Researcher: The target is an archaeal 5-formyltetrahydrofolate cyclo-ligase.

Target sequence: MAIPNPQEQKEKIREETLEKRDSLKKEQVREYSEQIKKRLFVVDAFSKSRIVLFYASFGNEVRTHEMIAESLLSKKILLPKMVQQEIVPSLILTMENLILNDRGILEPIEALPVRLSNIDAVIVPGITFDTQGHRLGFGKGYYDKFLKKVPRAVKIGLAFDFQVVDGIPPEPHDVGMDAVVTESRVINKKKK

Starting minibinder: MLTEEEGMRYLEFLYKEMKRVARKILKTKDGEEKKRLRKELKELAKEYLEEMRIDEERLRRRQ

Predicted structure:
């Protein structure tokens, strides 16, 4: 009996989760994302945050466009701009201050940076999360590298509930989530 | 010459002004007025970026 290779286990989890997500109909993505938004907005760490980095959703990811638009009413909102393979958080002024890049992802027209230490919260995308805050991304490590630069910011993952699994093999350099919000629950990382 | 605290307050002022102008562009239908507002926004963004550059240099010198 062979013991599963952690990398092979991660690849299988990633593939299975992506299959389920890609099978969602647009109406399901919209409905679940609305439920996720409502739950996110009552998370204390998020509601008290003044400066928040969101991701700009595409495809069947949890949709962030309405979350961003509503959050702009009371918060400073940053979106990632990719510069030399690194995430550079950039302030947005309105939803109209954005442009689609070559991959169909919205990004700020101009880079308007902030001190990284002023970022209160980061809304983190992922393929899979577990109940201990582990995250499995697309394998390029851009978010893991960036999140190390903002150690004091609260890290909140957004996911459909089926994207939350029992366990993801951890890596020594992974940055964990403080919370994961799904359409049915808020999962807070155990403290102490 | 602005102190660190004065510089941070200036950045906040510029952010608020950029947001005000950006919102006004959305509500404006007159093409000439929109052009004027976009020019104003670009000038505000230039000032913001310069002040951020100064702030980054200030932080770097603390090393």
């Amino acid at each position: 009996m062979a013991i599963p290779n952690p990398q092979e286990q991660k690849e299988k989890i990633r593939e299975e989760t992506l299959e389920k997500r890609d099978s969602l109909k647009k109406e399901q993505v919209r409905e679940y994302s609305e439920q996720i938004k409502k739950r996110l907005f009552v998370v204390d760490a998020f509601s008290k945050s003044r400066i928040v980095l969101f991701y700009a959703s595409f495809g069947n990811e949890v949709r962030t466009h309405e979350m961003i638009a509503e959050s702009l009413l009371s918060k400073k909102i940053l979106l990632p701009k990719m510069v030399q393979q690194e995430i550079v958080p950039s302030l947005i002024l309105t939803m109209e201050n954005l442009i689609l890049n070559d991959r169909g992802i919205l990004e700020p027209i101009e880079a308007l940076p902030v001190r990284l230490s002023n970022i209160d919260a980061v809304i983190v995308p992922g393929i899979t999360f577990d109940t201990q805050g582990h995250r499995l991304g697309f394998g390029k490590g851009y978010y893991d590298k960036f999140l190390k630069k903002v150690p004091r910011a609260v890290k909140i993952g957004l996911a459909f509930d089926f994207q939350v699994v029992d366990g993801i093999p951890p890596e020594p350099h992974d940055v964990g989530m403080d919370a994961v919000v799904t359409e049915s629950r808020v999962i807070n990382k155990k403290k102490k | 010459m602005l102190t660190e605290e004065e510089g941070m307050r200036y950045l906040e002022f510029l952010y608020k002004e950029m947001k005000r102008v950006a919102r006004k562009i959305l509500k404006t239908k007159d093409g000439e007025e929109k052009k004027r507002l976009r020019k104003e926004l670009k000038e505000l963004a230039k000032e913001y970026l310069e002040e951020m550059r100064i702030d980054e240099e200030r932080l770097r010198r603390r090393q």

Modeller: Every structure and binding effect discussed here is predicted by computation rather than measured.

Researcher: What does K24A do to the binder?

Modeller: Predicted binding is essentially unchanged. Neither lysine nor alanine at this helix 1 position keeps a contact with the target, and the starting design remains the current lead.

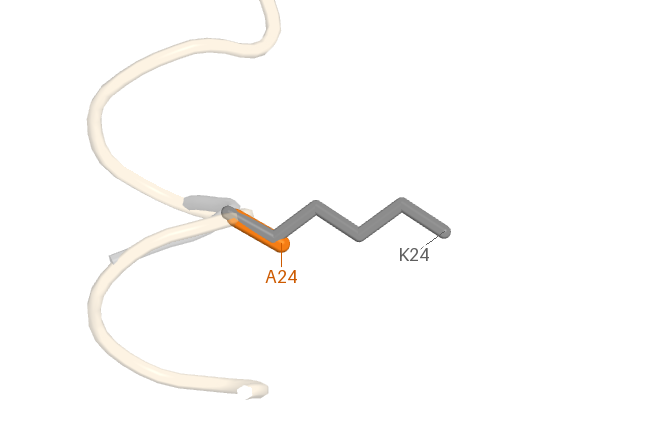
K24A, with no target residue near enough to draw; close-ups show old side chains in gray, new ones in orange and target residues in blue. Here and below, any dashes link polar atoms that lie close in one sampled model; a bond that most other predictions lack is treated as absent in the text.

Researcher: What about E12K with Y15E?

Modeller: That mutant ranks far worse. On helix 1, Glu12 forms a salt bridge with target Lys76, while Tyr15 rests against target Lys76, Leu91 and Leu93. The mutant cannot be placed reliably, but charge repulsion at 12 and a carboxylate facing leucines at 15 are both plausible costs.

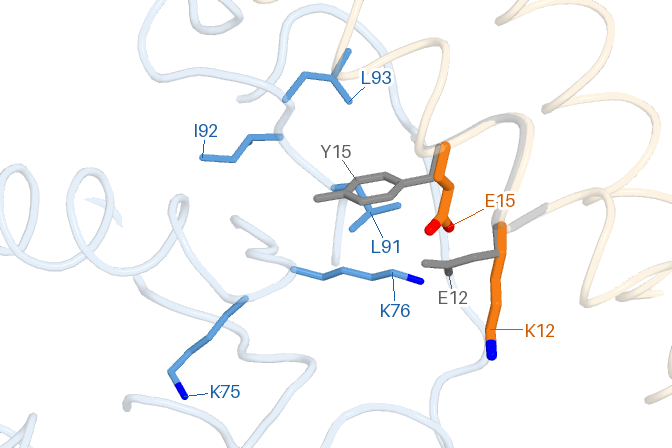
Y15E and E12K overlaid on the earlier pose, with target Lys75, Lys76, Leu91, Ile92 and Leu93.

Researcher: And K19R?

Modeller: Predicted binding is stronger, so this becomes the current lead. Lys19 on helix 1 hydrogen-bonds to the backbone of target Leu72. Arginine keeps that bond, adds one to the backbone of target Leu93 and lies against that residue. Its broad guanidinium group probably bridges backbone sites more readily than lysine's amine.

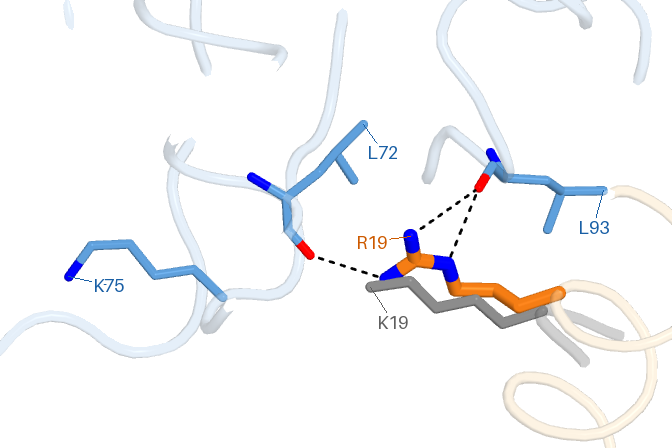
K19R beside target Leu72, Lys75 and Leu93.

Researcher: How does Y48D fare?

Modeller: The modelled interface deteriorates sharply. Tyr48 on helix 2 covers target Leu112 and Pro113 and hydrogen-bonds to the proline's backbone. With aspartate, no trustworthy binding arrangement emerges. A short, charged side chain presumably suits this nonpolar patch poorly.

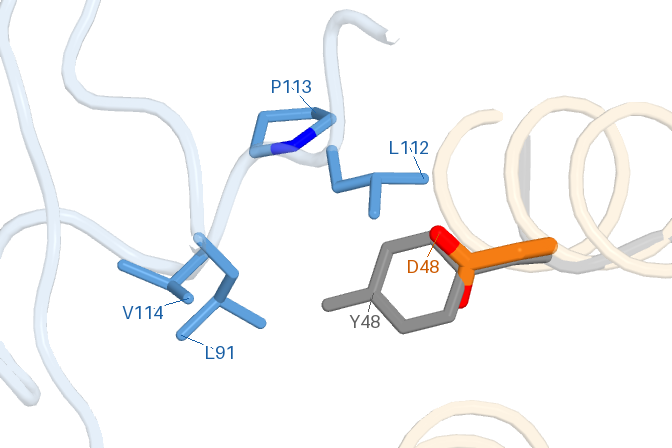
Y48D overlaid on the earlier pose, with target Leu91, Leu112, Pro113 and Val114.

Researcher: What if E12K comes with L26F?

Modeller: The ranking is about level, and neither mutation is kept. Lys12 loses the bridge to target Lys76. Further along helix 1, Leu26 touches target Thr94 and Glu96, whereas phenylalanine retains only Glu96. The tolerance of E12K here points to Y15E as the main problem in the earlier pair, though the backgrounds differ.

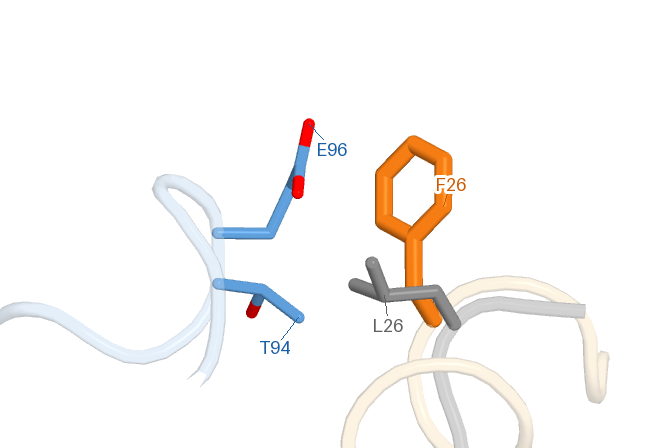
L26F with target Thr94 and Glu96.

Researcher: What happens with L49I and D55W?

Modeller: Predicted binding is much weaker. On helix 2, position 49 shifts its contact from target Pro113 to Leu112. Asp55's salt bridge to target Arg115 disappears, tryptophan finds no lasting partner, and binder Met8 also loses that arginine. The missing bridge is a likely cause, but the mutations are not separated.

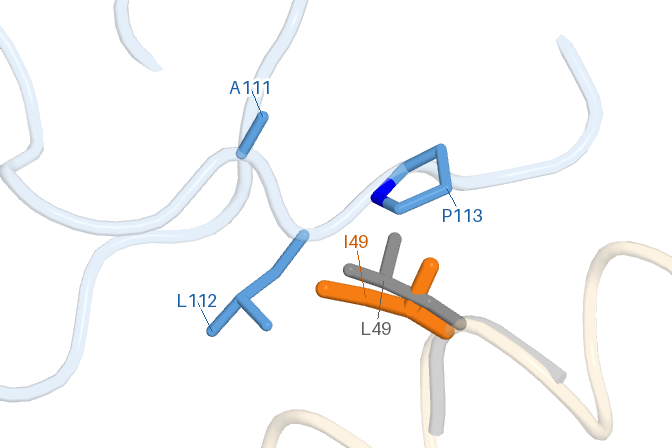
L49I near target Ala111, Leu112 and Pro113.

Researcher: And A45V with D55N?

Modeller: This pair ranks worse. Valine on helix 2 presses against target Glu110 and Leu112, which alanine only grazes, while Asn55 replaces the salt bridge to target Arg115 with a hydrogen bond. Binder Tyr48 also loses its packing against target Pro113. The added contact may not repay those losses.

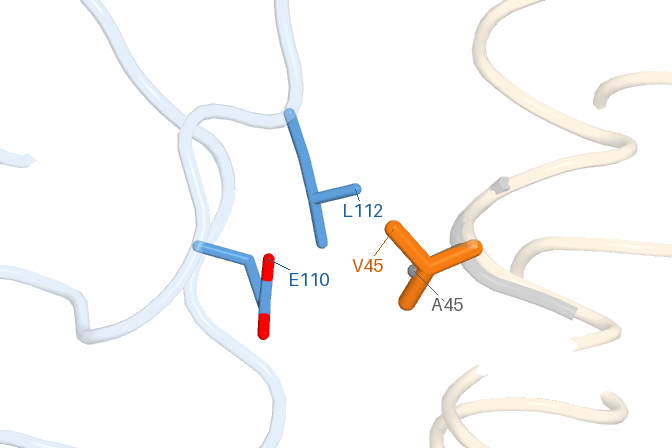
A45V facing target Glu110 and Leu112.

Researcher: How about A22M and A45L?

Modeller: Predicted binding is reduced. On helix 1, Met22 extends alanine's contact with target Leu93 to Thr94 and Asn97, and binder Leu45 meets target Glu110 and Leu112. However, binder Leu41 comes away from target Leu93, so the extra bulk may disturb the existing fit.

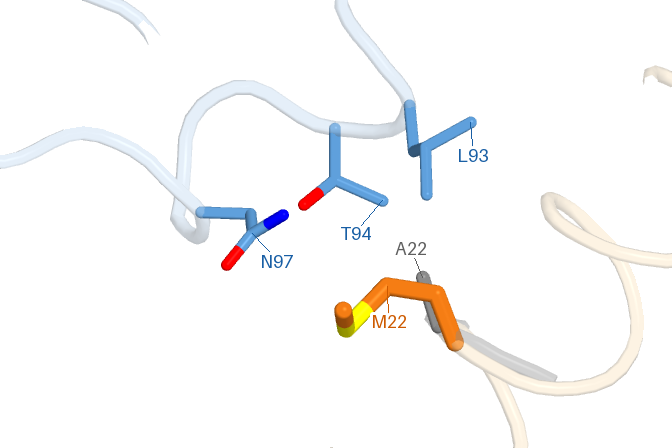
A22M with target Leu93, Thr94 and Asn97.

Researcher: What do R23T and L59V do?

Modeller: They leave predicted binding about the same and are not carried forward. Position 23 on helix 1 only brushes target Thr94 either way. On helix 2, valine preserves leucine's contact with target Arg115, although binder Met8 stops resting on that arginine.

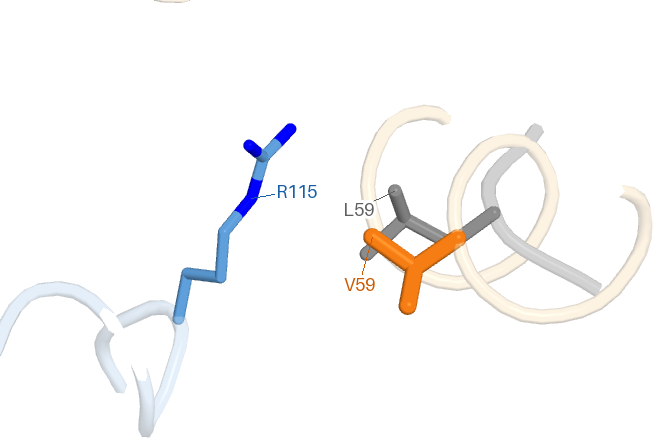
L59V beside target Arg115.

Researcher: What about reverting with R19K while adding M52R?

Modeller: The modelled interface deteriorates. Met52 on helix 2 lies against target Pro113 and Val114; arginine hydrogen-bonds to their backbones and leans on Val114 and Arg115. Meanwhile, binder Lys19 loses the backbone bonds to target Leu72 and Leu93. The reversal probably contributes, given the effect of K19R alone, leaving M52R's own effect uncertain.

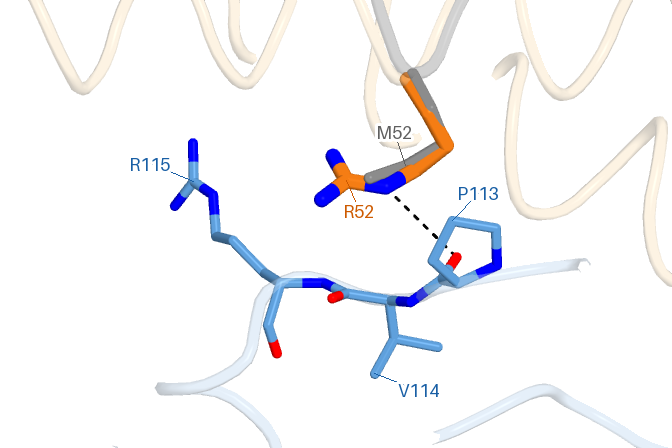
M52R alongside target Pro113, Val114 and Arg115.

Researcher: And E12D with A45K?

Modeller: Predicted binding is improved, and both join K19R in the current lead. Asp12 preserves the salt bridge to target Lys76, while Lys45 forms a new one with target Glu110, which alanine scarcely reaches. That charge pair is the likeliest explanation, though neither mutation is tested alone.

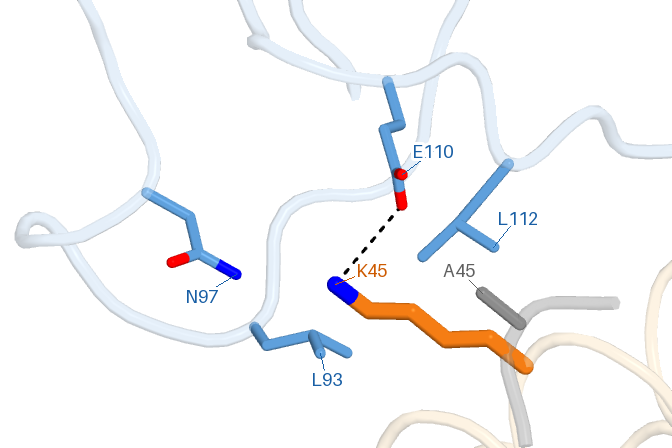
A45K among target Leu93, Asn97, Glu110 and Leu112.

Researcher: How do L26K and D55E compare with that?

Modeller: The mutant ranks worse. Lys26 gives up leucine's contact with target Thr94 but gains a salt bridge to target Glu96, and binder Glu55 still pairs with target Arg115. These contacts do not readily explain the decline.

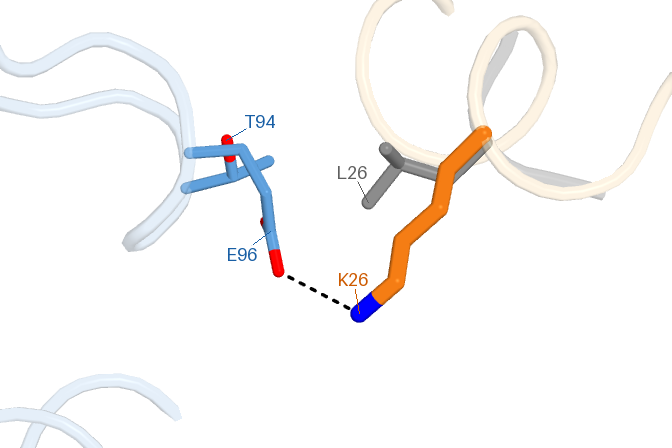
L26K next to target Thr94 and Glu96.

Researcher: What comes of M8K and L49F?

Modeller: Predicted binding is weaker. Met8 on helix 1 now only skims target Arg115 and Asn118, and lysine holds no contact. Binder Phe49 sits more fully against target Leu112 and Pro113 than leucine does, but binder Leu41 again loses target Leu93. Crowding is possible, though either mutation could be responsible.

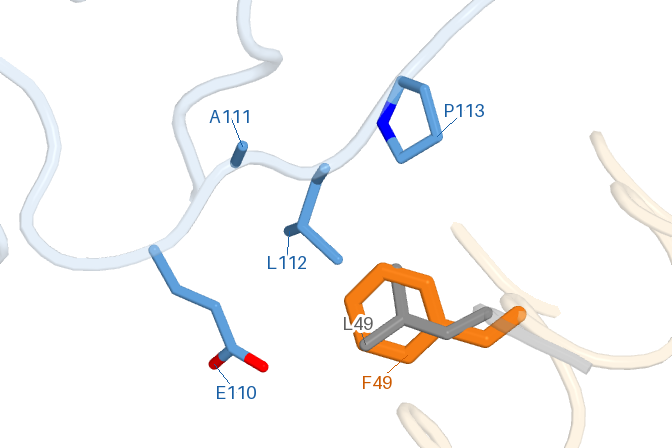
L49F with target Glu110, Ala111, Leu112 and Pro113.

Researcher: And Y15I alone?

Modeller: It ranks worse. Isoleucine still touches target Lys76 and Leu91, but lacks tyrosine's contact with target Leu93 and its hydrogen bond, in the current lead, to the backbone of target Ile92. Binder Tyr48 also loses packing against target Pro113. Hydrophobicity alone seems insufficient without tyrosine's reach and hydroxyl.

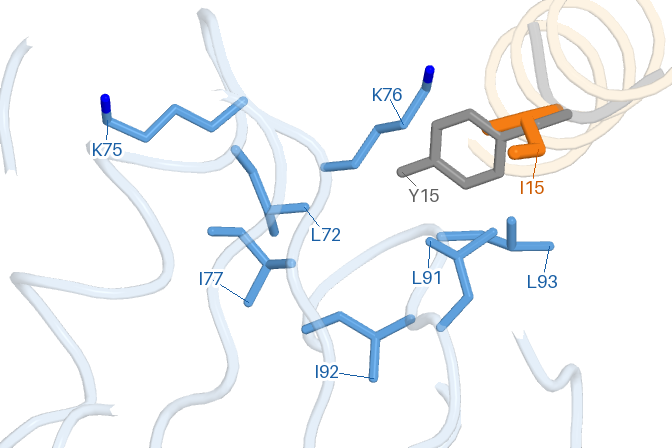
Y15I near target Lys76, Leu91, Ile92 and Leu93.

Researcher: What does Y48M do?

Modeller: Predicted binding is greatly reduced. Methionine makes only glancing contact with target Leu91 and Pro113, losing tyrosine's packing and backbone hydrogen bond. Since both a charged and a nonpolar replacement fare badly, the ring and hydroxyl together probably matter.

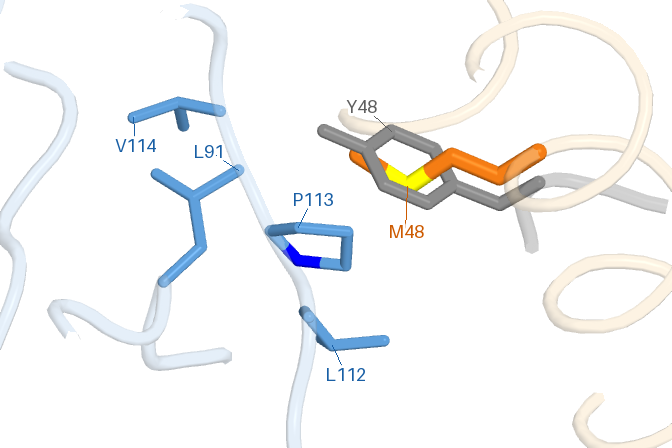
Y48M beside target Leu91, Leu112, Pro113 and Val114.

Researcher: How about M52H?

Modeller: The ranking hardly moves, so methionine stays. Histidine covers the same target residues, Pro113 and Val114, suggesting that different chemistry is acceptable if it fills the space.

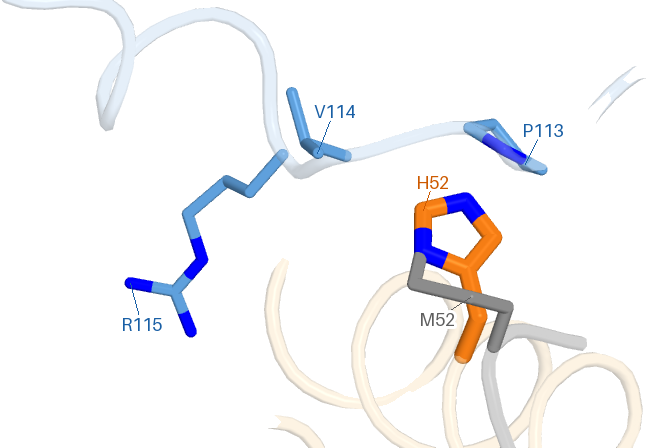
M52H with target Pro113, Val114 and Arg115.

Researcher: And M52V with E56V?

Modeller: Here the modelled interface deteriorates. Val52 loses target Val114 and hardly reaches Pro113. Position 56, also on helix 2, loses its faint contact with that proline, and binder Tyr48 no longer packs against it. Valine may be too short at 52, though E56V could contribute.

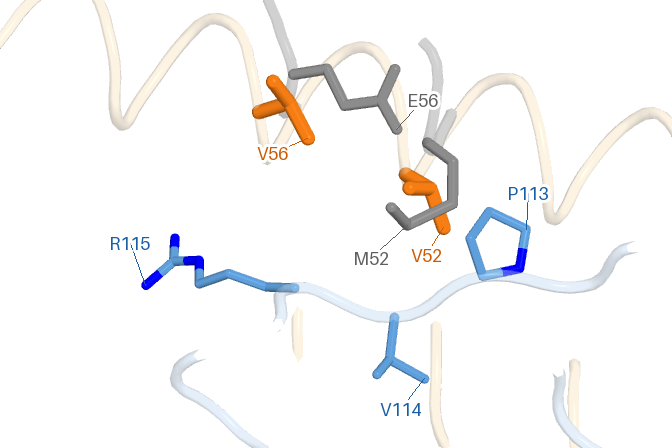
M52V and E56V near target Pro113, Val114 and Arg115.

Researcher: What does K24A do in the current lead?

Modeller: Predicted binding is again about unchanged. Neither side chain engages the target, and lysine is retained.

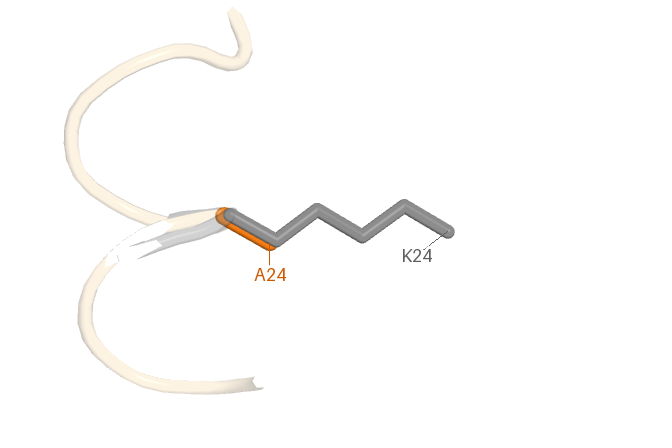
K24A, with no target residue close enough to show.

Researcher: Which design is best overall?

Modeller: The one carrying E12D, K19R and A45K. It ranks far better than the start, and its interface is predicted with confidence.

Final sequence: MLTEEEGMRYLDFLYKEMRRVARKILKTKDGEEKKRLRKELKELKKEYLEEMRIDEERLRRRQ

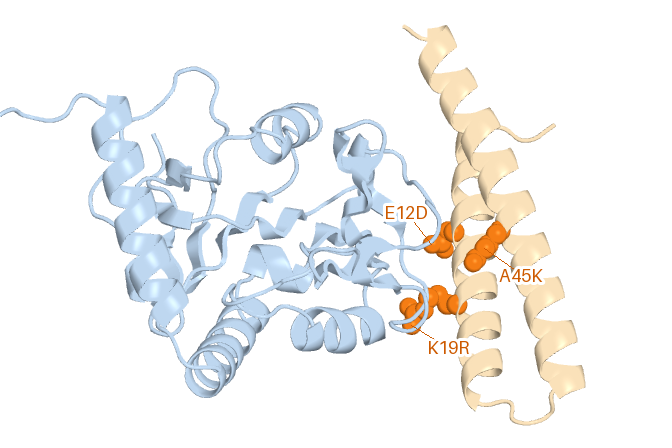
The final complex, with the target pale blue, the binder pale orange and side chains that differ from the start as orange spheres.

Researcher: What does this target want from a binder?

Modeller: The predictions favor tyrosines at binder positions 15 and 48, combining packing with backbone hydrogen bonds around target Leu91 to Leu93 and Leu112 to Pro113, and arginine at 19 to reach the backbones of target Leu72 and Leu93. Binder Met18, Ala22, Leu26, Leu41 and Leu59 supply surrounding nonpolar contact, with methionine or histidine at 52.

They also favor complementary charges: lysine at 45 for target Glu110, and binder Glu4 and Asp55 for target Arg115. An acid at 12 pairs with target Lys76 but appears less essential.

Above all, they argue against replacing either tyrosine. Changing Asp55, shortening residue 52 and adding nonpolar bulk at 22, 45 or 49 also look unfavorable, although that evidence comes from paired mutations.